Client: Which surface of the target does this binder cover?

Consultant: A patch of loops, flanked by strand and helix residues, on 2-amino-4-hydroxy-6-hydroxymethyldihydropteridine pyrophosphokinase from Planctomycetota. It mixes hydrophobic side chains with histidines and charged groups.

Client: The target's sequence is: MLETVYIALGANLGNRERNLRNAYEYMSASEDIHTLKISRFYETAPLGGPLQPMFLNAALELQTSLTPHQLLEKLQHIELRMGRIRKEKWGPRTIDIDILLFGDRIVEDDQLKIPHPLMHERIFVLEPLVEIAPDMVHPVLKKTILQIYQEFKTFNQ

The starting design, a 63-residue minibinder, is: MLTKQQKSTLRELARLYERYLKRGGRFSPSQRVYFQYYLDRFNRLMGKDYSQEEMFAILEELR

The two are predicted to dock like this:
Amino acid sequence: MLETVYIALGANLGNRERNLRNAYEYMSASEDIHTLKISRFYETAPLGGPLQPMFLNAALELQTSLTPHQLLEKLQHIELRMGRIRKEKWGPRTIDIDILLFGDRIVEDDQLKIPHPLMHERIFVLEPLVEIAPDMVHPVLKKTILQIYQEFKTFNQ
Amino acid sequence: MLTKQQKSTLRELARLYERYLKRGGRFSPSQRVYFQYYLDRFNRLMGKDYSQEEMFAILEELR
């Protein structure tokens, strides 16, 4: 049974564009993951840190028969694999991969929260996500991604 | 004595409360929904019926 999943990708170290493309390619190569769409790459300022490099962010739509925890495990493996190649010598992690939505499921445990509990507060998530999935309904907020994005823009003026 | 789920839920409530305070005592519509969602979850996990005001008081003391 295939479910539609939305993923956030972010990179702020090294060749950011290549890191995003490589993460996409690793996911596409998995037999259990069927990538469907990826957004444009959006450049955004980092949260919380005064002297961090600018991020490139994207949203990805995929389908999978994996459970949310099985998918999390695969995505964590991709993050580790990308962090260990050559870049371990010069720096830390090169890619962040987050599950945003997994069909209409709600998951609340120690390892995993779906919907991602901060997605509605992050322009670097909402902007690419609205590009690829404006009509997707957030199962907690009961609003479309477009509605959430418009609300965010209005409230944070 | 709190379970991992109780602690995790309380942490989300605390995060939302900090946002509320930083914005001059306001929630966005989405933040309001999430606060109520986690408040309902916390009440279920604790066997309690805290109101928003009661939860705010608890969160203020924990700061």

Consultant: The binder meets the target with its first two helices and the loop between them. Every verdict on binding comes from a prediction, as does every structure, and none is measured.

Client: Binder S51 sits in a loop with no lasting target contact. What would you expect from S51T?

Consultant: Expect roughly unchanged binding. T51 also stays clear of the target, which probably explains it, though binder R26 loses its contact with target F155. The starting design remains the parent, the best design so far and the base for the next edit.

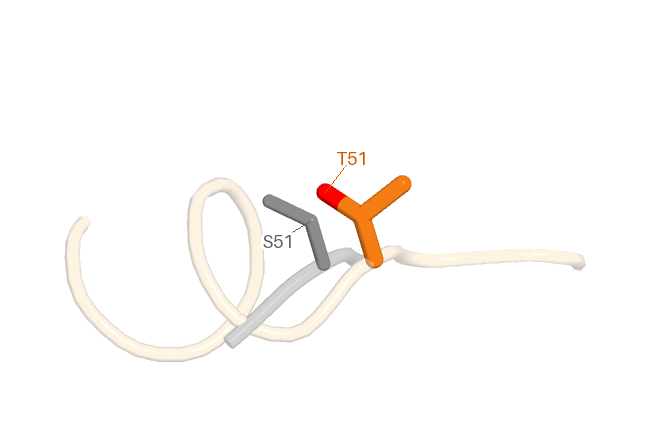
S51T, with no target residue near enough to draw; close-ups show the old side chain in gray, the new in orange and target residues in blue. The close-ups each come from a single predicted structure, whose polar contacts are dashed; a bond that most other predictions lack is treated as absent in the text.

Client: Binder loop residue R26 rests against target F155. What does R26W do to the strength of the complex?

Consultant: It is predicted to weaken it greatly. No reliable bound arrangement emerges, so there are no new contacts to read. A rigid indole may not fit where flexible arginine does.

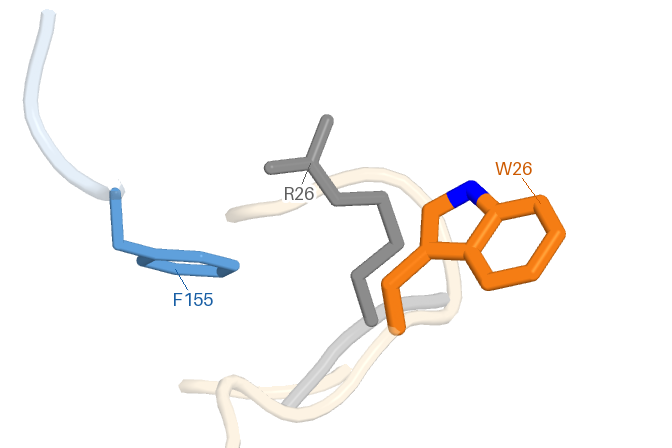
R26W laid onto the parent's pose, beside target F155.

Client: In binder helix 1, K22 has no steady partner on the target, while R23 touches target F155 and hydrogen-bonds to N156. Is binding lower or higher after K22E/R23Q?

Consultant: Higher, as predicted, and this becomes the parent. E22 stays off the target, Q23 keeps F155 without the N156 bond, and binder Y37 gains contact with target E108. Less positive charge here may help, but neither edit can be credited alone.

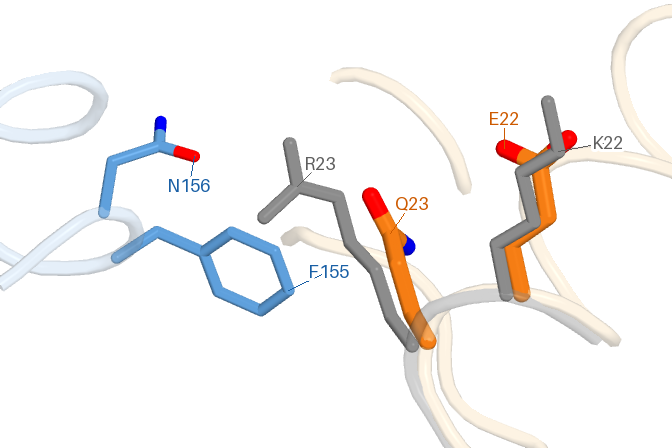
K22E/R23Q with target F155 and N156.

Client: Binder loop residue F27 only grazes target F155. Would you classify F27M as affinity-enhancing, affinity-reducing or neutral?

Consultant: Affinity-enhancing in the prediction, so it is carried forward. M27 just grazes F155 too, and the contacts don't explain the gain. Perhaps a flexible side chain lets the loop settle better.

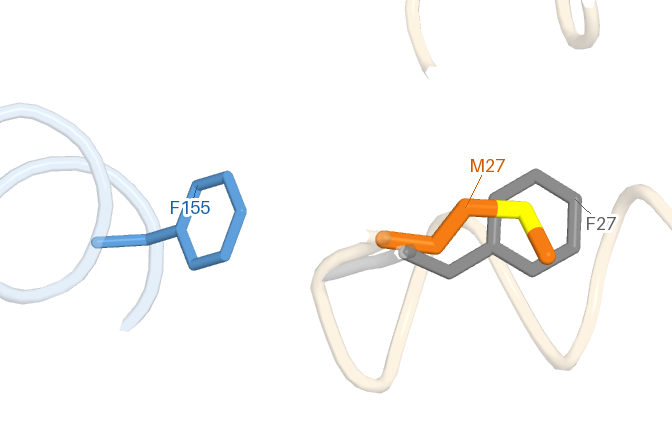
F27M with target F155.

Client: Y34, in binder helix 2, lies against target P117, H120, H138, V140 and L141. Does Y34M make this a better binder?

Consultant: No, predicted binding is about the same, and the parent keeps Y34. M34 holds all those contacts except P117, while binder R19 loses its salt bridge to target E121. Hydrophobic bulk seems to matter more here than the ring or its hydroxyl.

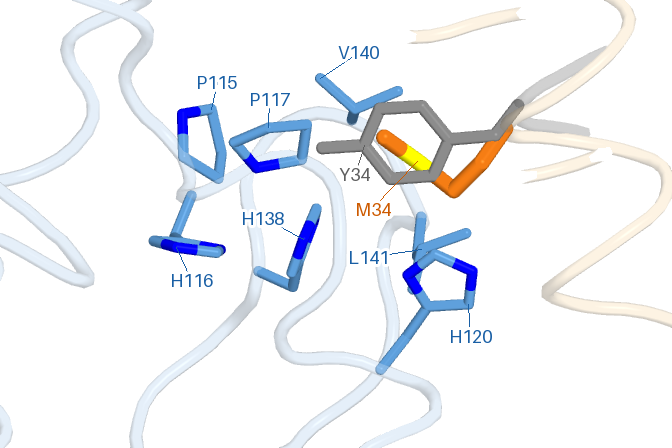
Y34M with target P115, H116, P117, H120, H138, V140 and L141.

Client: Q31, in binder helix 2, presses against target E121 and hydrogen-bonds to it. Does Q31Y reduce affinity?

Consultant: Yes, computed affinity falls sharply. Y31 finds no stable contact, and binder Y37 loses a hydrogen bond to target E108, though binder R26 gains one to the backbone of target F155. The ring probably cannot fit where the slimmer amide meets the carboxylate.

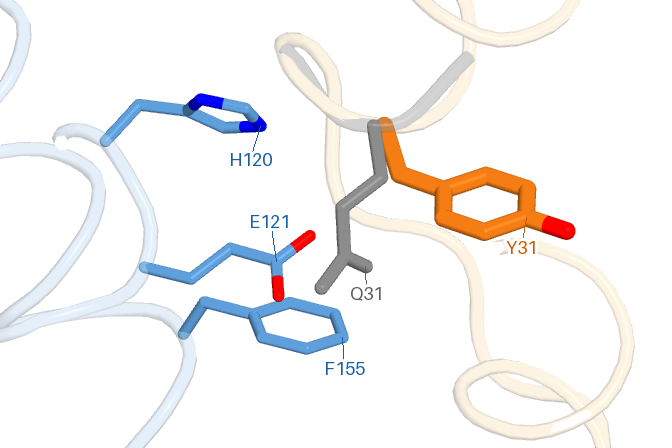
Q31Y with target H120, E121 and F155.

Client: Binder K4, in helix 1, touches target D110, and binder Y38, in helix 2, leans on and hydrogen-bonds to target E108. What would you expect from K4R/Y38Q?

Consultant: Expect little change in binding, so the parent stands. R4 forms a salt bridge with D110, while Q38 hardly reaches E108. Binder R41 gains a salt bridge to E108, but binder S30 and Y34 lose target H120 and H138, respectively. Gains and losses may cancel.

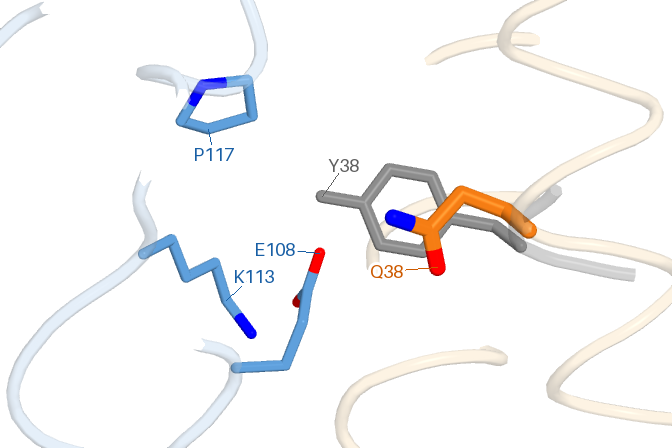
Y38Q with target E108, K113 and P117.

Client: P29 begins binder helix 2 and sits against target E151. What does P29H do to the complex?

Consultant: It weakens it greatly in the prediction. H29 contacts target K143 instead of E151. Proline often suits the first turn of a helix, and its rigid, compact ring may position this one.

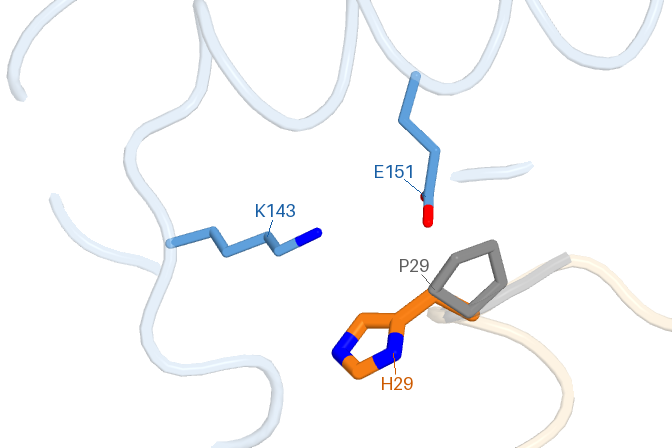
P29H with target K143 and E151.

Client: Binder Q23 touches target F155. Binder S30, in helix 2, touches target H120 and L141 and hydrogen-bonds to K143 and E151, with its backbone also bonding to E151. Is binding lower or higher after Q23N/S30L?

Consultant: Predicted binding is lower. The shorter N23 only brushes F155. L30 lies against target H120, L141, K143, I148 and E151 but makes none of serine's hydrogen bonds, and binder P29 loses E151. Extra packing may not repay those bonds, although either edit could be responsible.

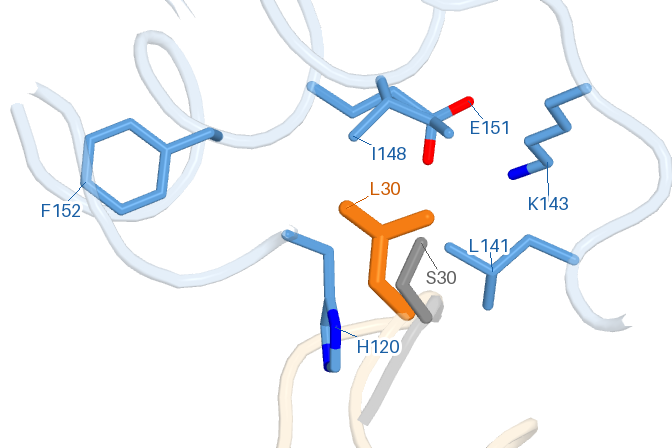
S30L with target H120, L141, K143, I148, E151 and F152.

Client: Binder S28, the loop residue just before helix 2, contacts target F155. How would you classify S28I?

Consultant: As strongly affinity-reducing, by computation. I28 still meets F155, but binder S30 loses both its side-chain and backbone hydrogen bonds to target E151. Serine can cap the start of a helix with its hydroxyl, so a branched hydrocarbon may unsettle that turn.

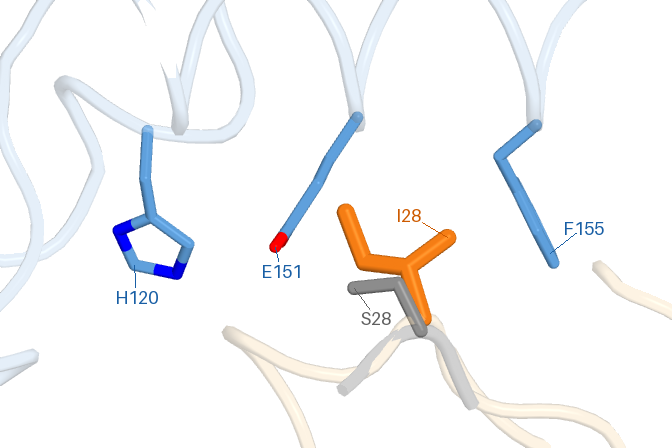
S28I with target H120, E151 and F155.

Client: Take that same serine against target F155. Does S28V make a better binder?

Consultant: No, a far worse one is predicted. V28 keeps F155 and binder V33 gains target V140, but binder S30 loses its backbone bond to target E151. Binder R15 and R26 also lose target L118 and F155, respectively. Both branched replacements disturb S30, suggesting that position 28 helps align the helix.

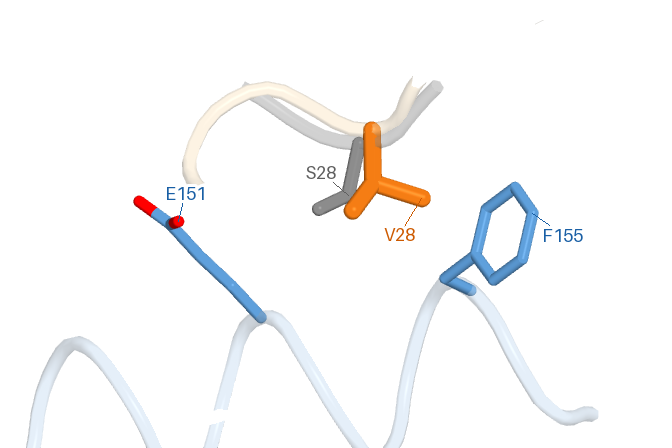
S28V with target E151 and F155.

Client: Binder K4 lies against target D110. Does K4E reduce affinity?

Consultant: No, it leaves predicted affinity about as it is, and the parent keeps K4. E4 puts a negative charge near the negative D110, apparently at little cost. This end of helix 1 probably contributes little.

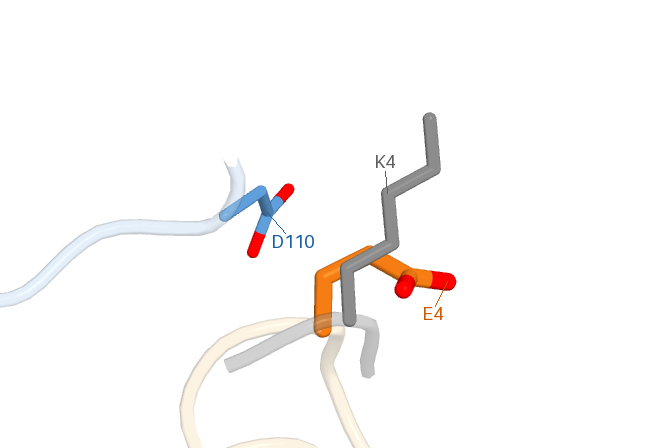
K4E with target D110.

Client: Binder S8, in helix 1, hydrogen-bonds to target K113, and binder P29 touches target E151. What would you expect from S8E/P29K?

Consultant: Expect much weaker binding. The binder cannot be placed with confidence, so its contacts are unknown. Losing the proline is a plausible cause given P29H, but S8E may contribute too.

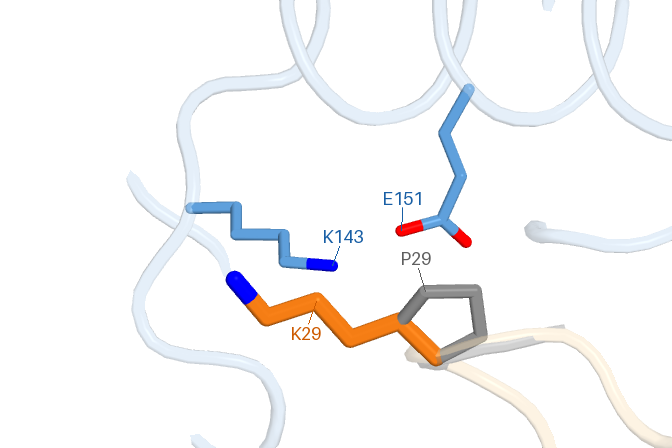
P29K laid onto the parent's pose, with target K143 and E151.

Client: Binder S30 hydrogen-bonds to target K143 and E151 while touching H120 and L141. What does S30Q do to the complex?

Consultant: It severely weakens the modelled complex, leaving no dependable pose. Glutamine can form hydrogen bonds, but is probably too long to reproduce serine's. Together with the leucine variant, this suggests the site favors a short polar side chain.

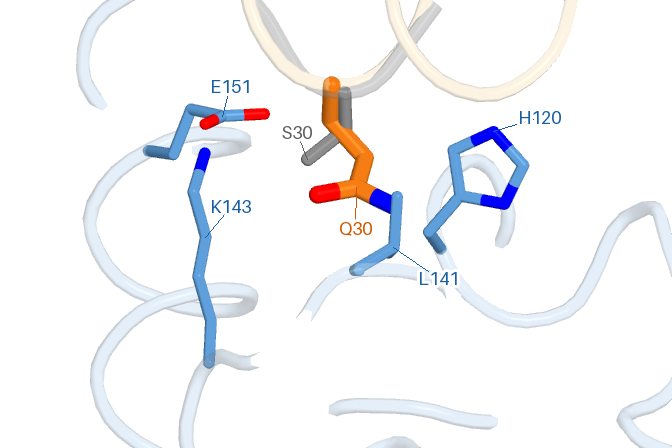
S30Q laid onto the parent's pose, with target H120, L141, K143 and E151.

Client: L16, in binder helix 1, scarcely reaches target E121. Is binding lower or higher after L16D?

Consultant: Higher in the prediction, and L16D joins the parent. D16 sits near E121, where like charges should repel, so the contacts don't explain the gain. It might help orient binder R15 or R19, but that is conjecture.

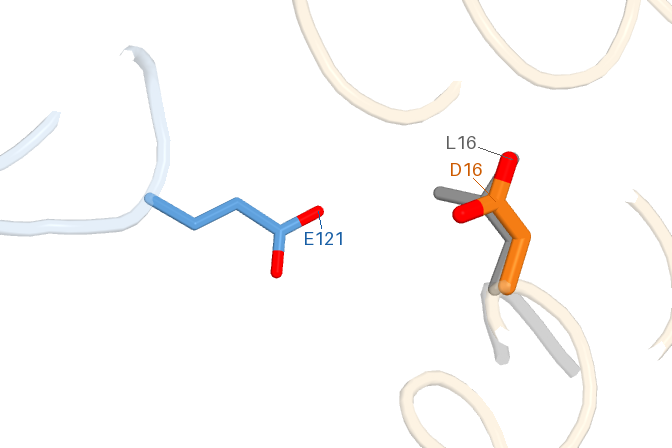
L16D with target E121.

Client: Binder Q23 rests on target F155 in this parent too. How would you classify Q23W?

Consultant: As affinity-reducing, with a large predicted loss. W23 still lies against F155, so that contact offers no explanation. An aromatic neighbor on the target does not guarantee that a big ring will help.

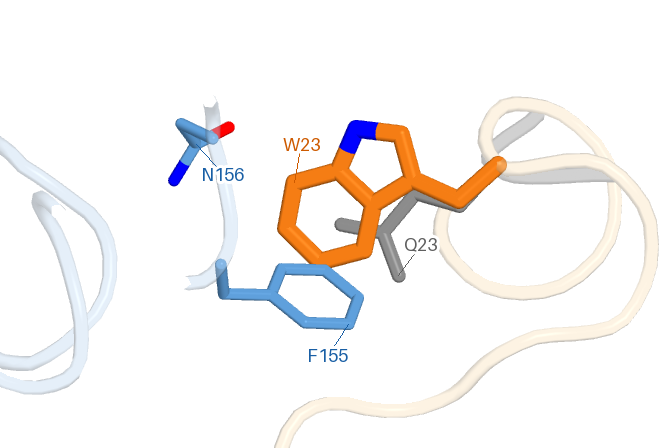
Q23W with target F155 and N156.

Client: Binder Q23 and S28 both touch target F155. Does Q23Y/S28A make a better binder?

Consultant: No, it is predicted to be much worse, with no trustworthy placement on the target. It combines another aromatic at 23 with another loss of the hydroxyl at 28. Either could hurt, and this trial cannot separate them.

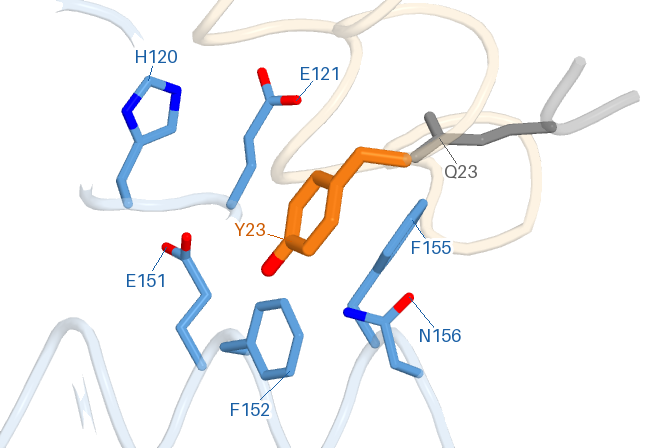
Q23Y laid onto the parent's pose, with target H120, E121, E151, F152, F155 and N156.

Client: E61, in binder helix 3, makes no regular contact with the target. Does E61K reduce affinity?

Consultant: Yes, predicted affinity drops steeply, and no convincing pose remains. Interface contacts don't account for that. Reversing the charge might disturb the binder's own fold or its overall electrostatics.

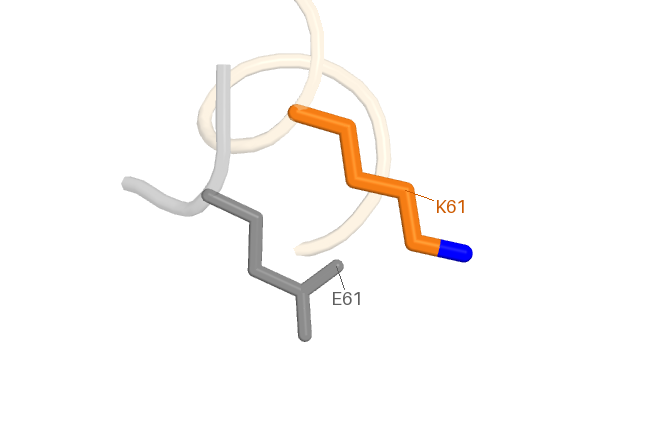
E61K laid onto the parent's pose, with no target residue near enough to draw.

Client: Binder K4 now only skims target D110, while R15, further along helix 1, lies against target L118. What would you expect from K4Q/R15M?

Consultant: Expect weaker binding, so neither edit is kept. Q4 still skims D110, but M15 has no sustained target contact. Since position 4 tolerates even charge reversal in an earlier parent, losing L118 is the likelier cause, though R15M is not tried alone.

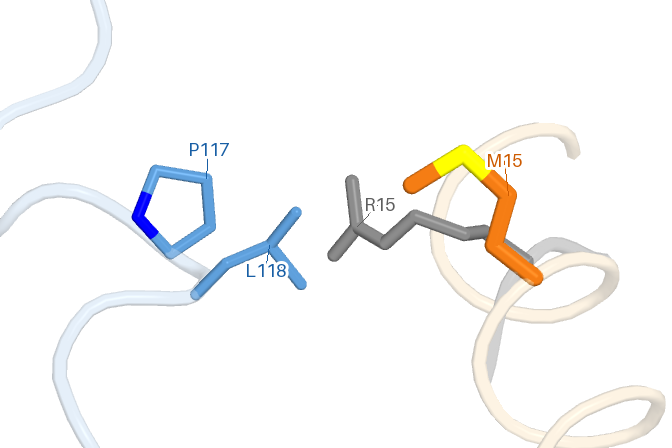
R15M with target P117 and L118.

Client: Which design is best overall?

Consultant: The one carrying L16D/K22E/R23Q/F27M. It is predicted to bind far better than the start, with a confidently modelled interface. Its sequence is: MLTKQQKSTLRELARDYERYLEQGGRMSPSQRVYFQYYLDRFNRLMGKDYSQEEMFAILEELR

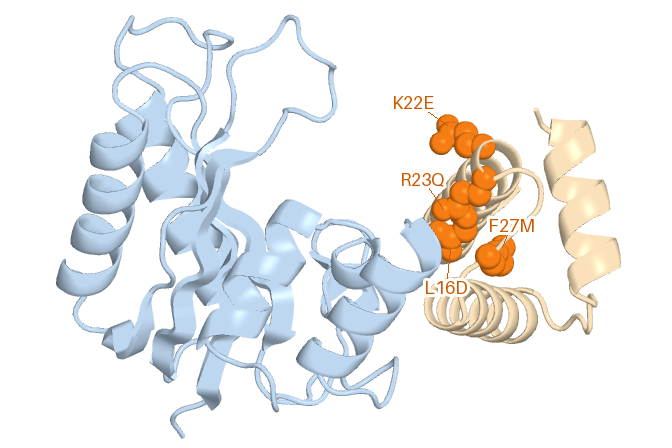
The final complex, with the target in pale blue, the binder in pale orange and side chains that differ from the start as orange spheres.

Client: So what does this target want from a binder?

Consultant: Most clearly, the predictions favor a compact entry into binder helix 2: S28 against target F155, P29 against target E151, and S30 hydrogen-bonding to target K143 and E151. Every variant touching those three fares worse. Next to them, glutamine at binder 31 suits target E121 far better than tyrosine does.

Further along, binder 34 takes a sizeable, largely hydrophobic side chain, tyrosine or methionine, against target H120, H138, V140 and L141. Binder Y37, Y38 and R41 hydrogen-bond to target E108, though Y38 can be replaced alongside K4R. On helix 1, the best design keeps S8 bonded to target K113, R15 on target L118 and R19 paired with target E121, while position 4 looks tolerant.

The predictions also favor aspartate at binder 16, methionine at 27, and glutamate at 22 together with glutamine at 23, although none adds an obvious attraction to the target. They argue against large aromatics at binder 23, 26 and 31, branched side chains at 28, replacing the proline at 29, longer side chains at 30, and lysine at 61, even though that position lies outside the interface.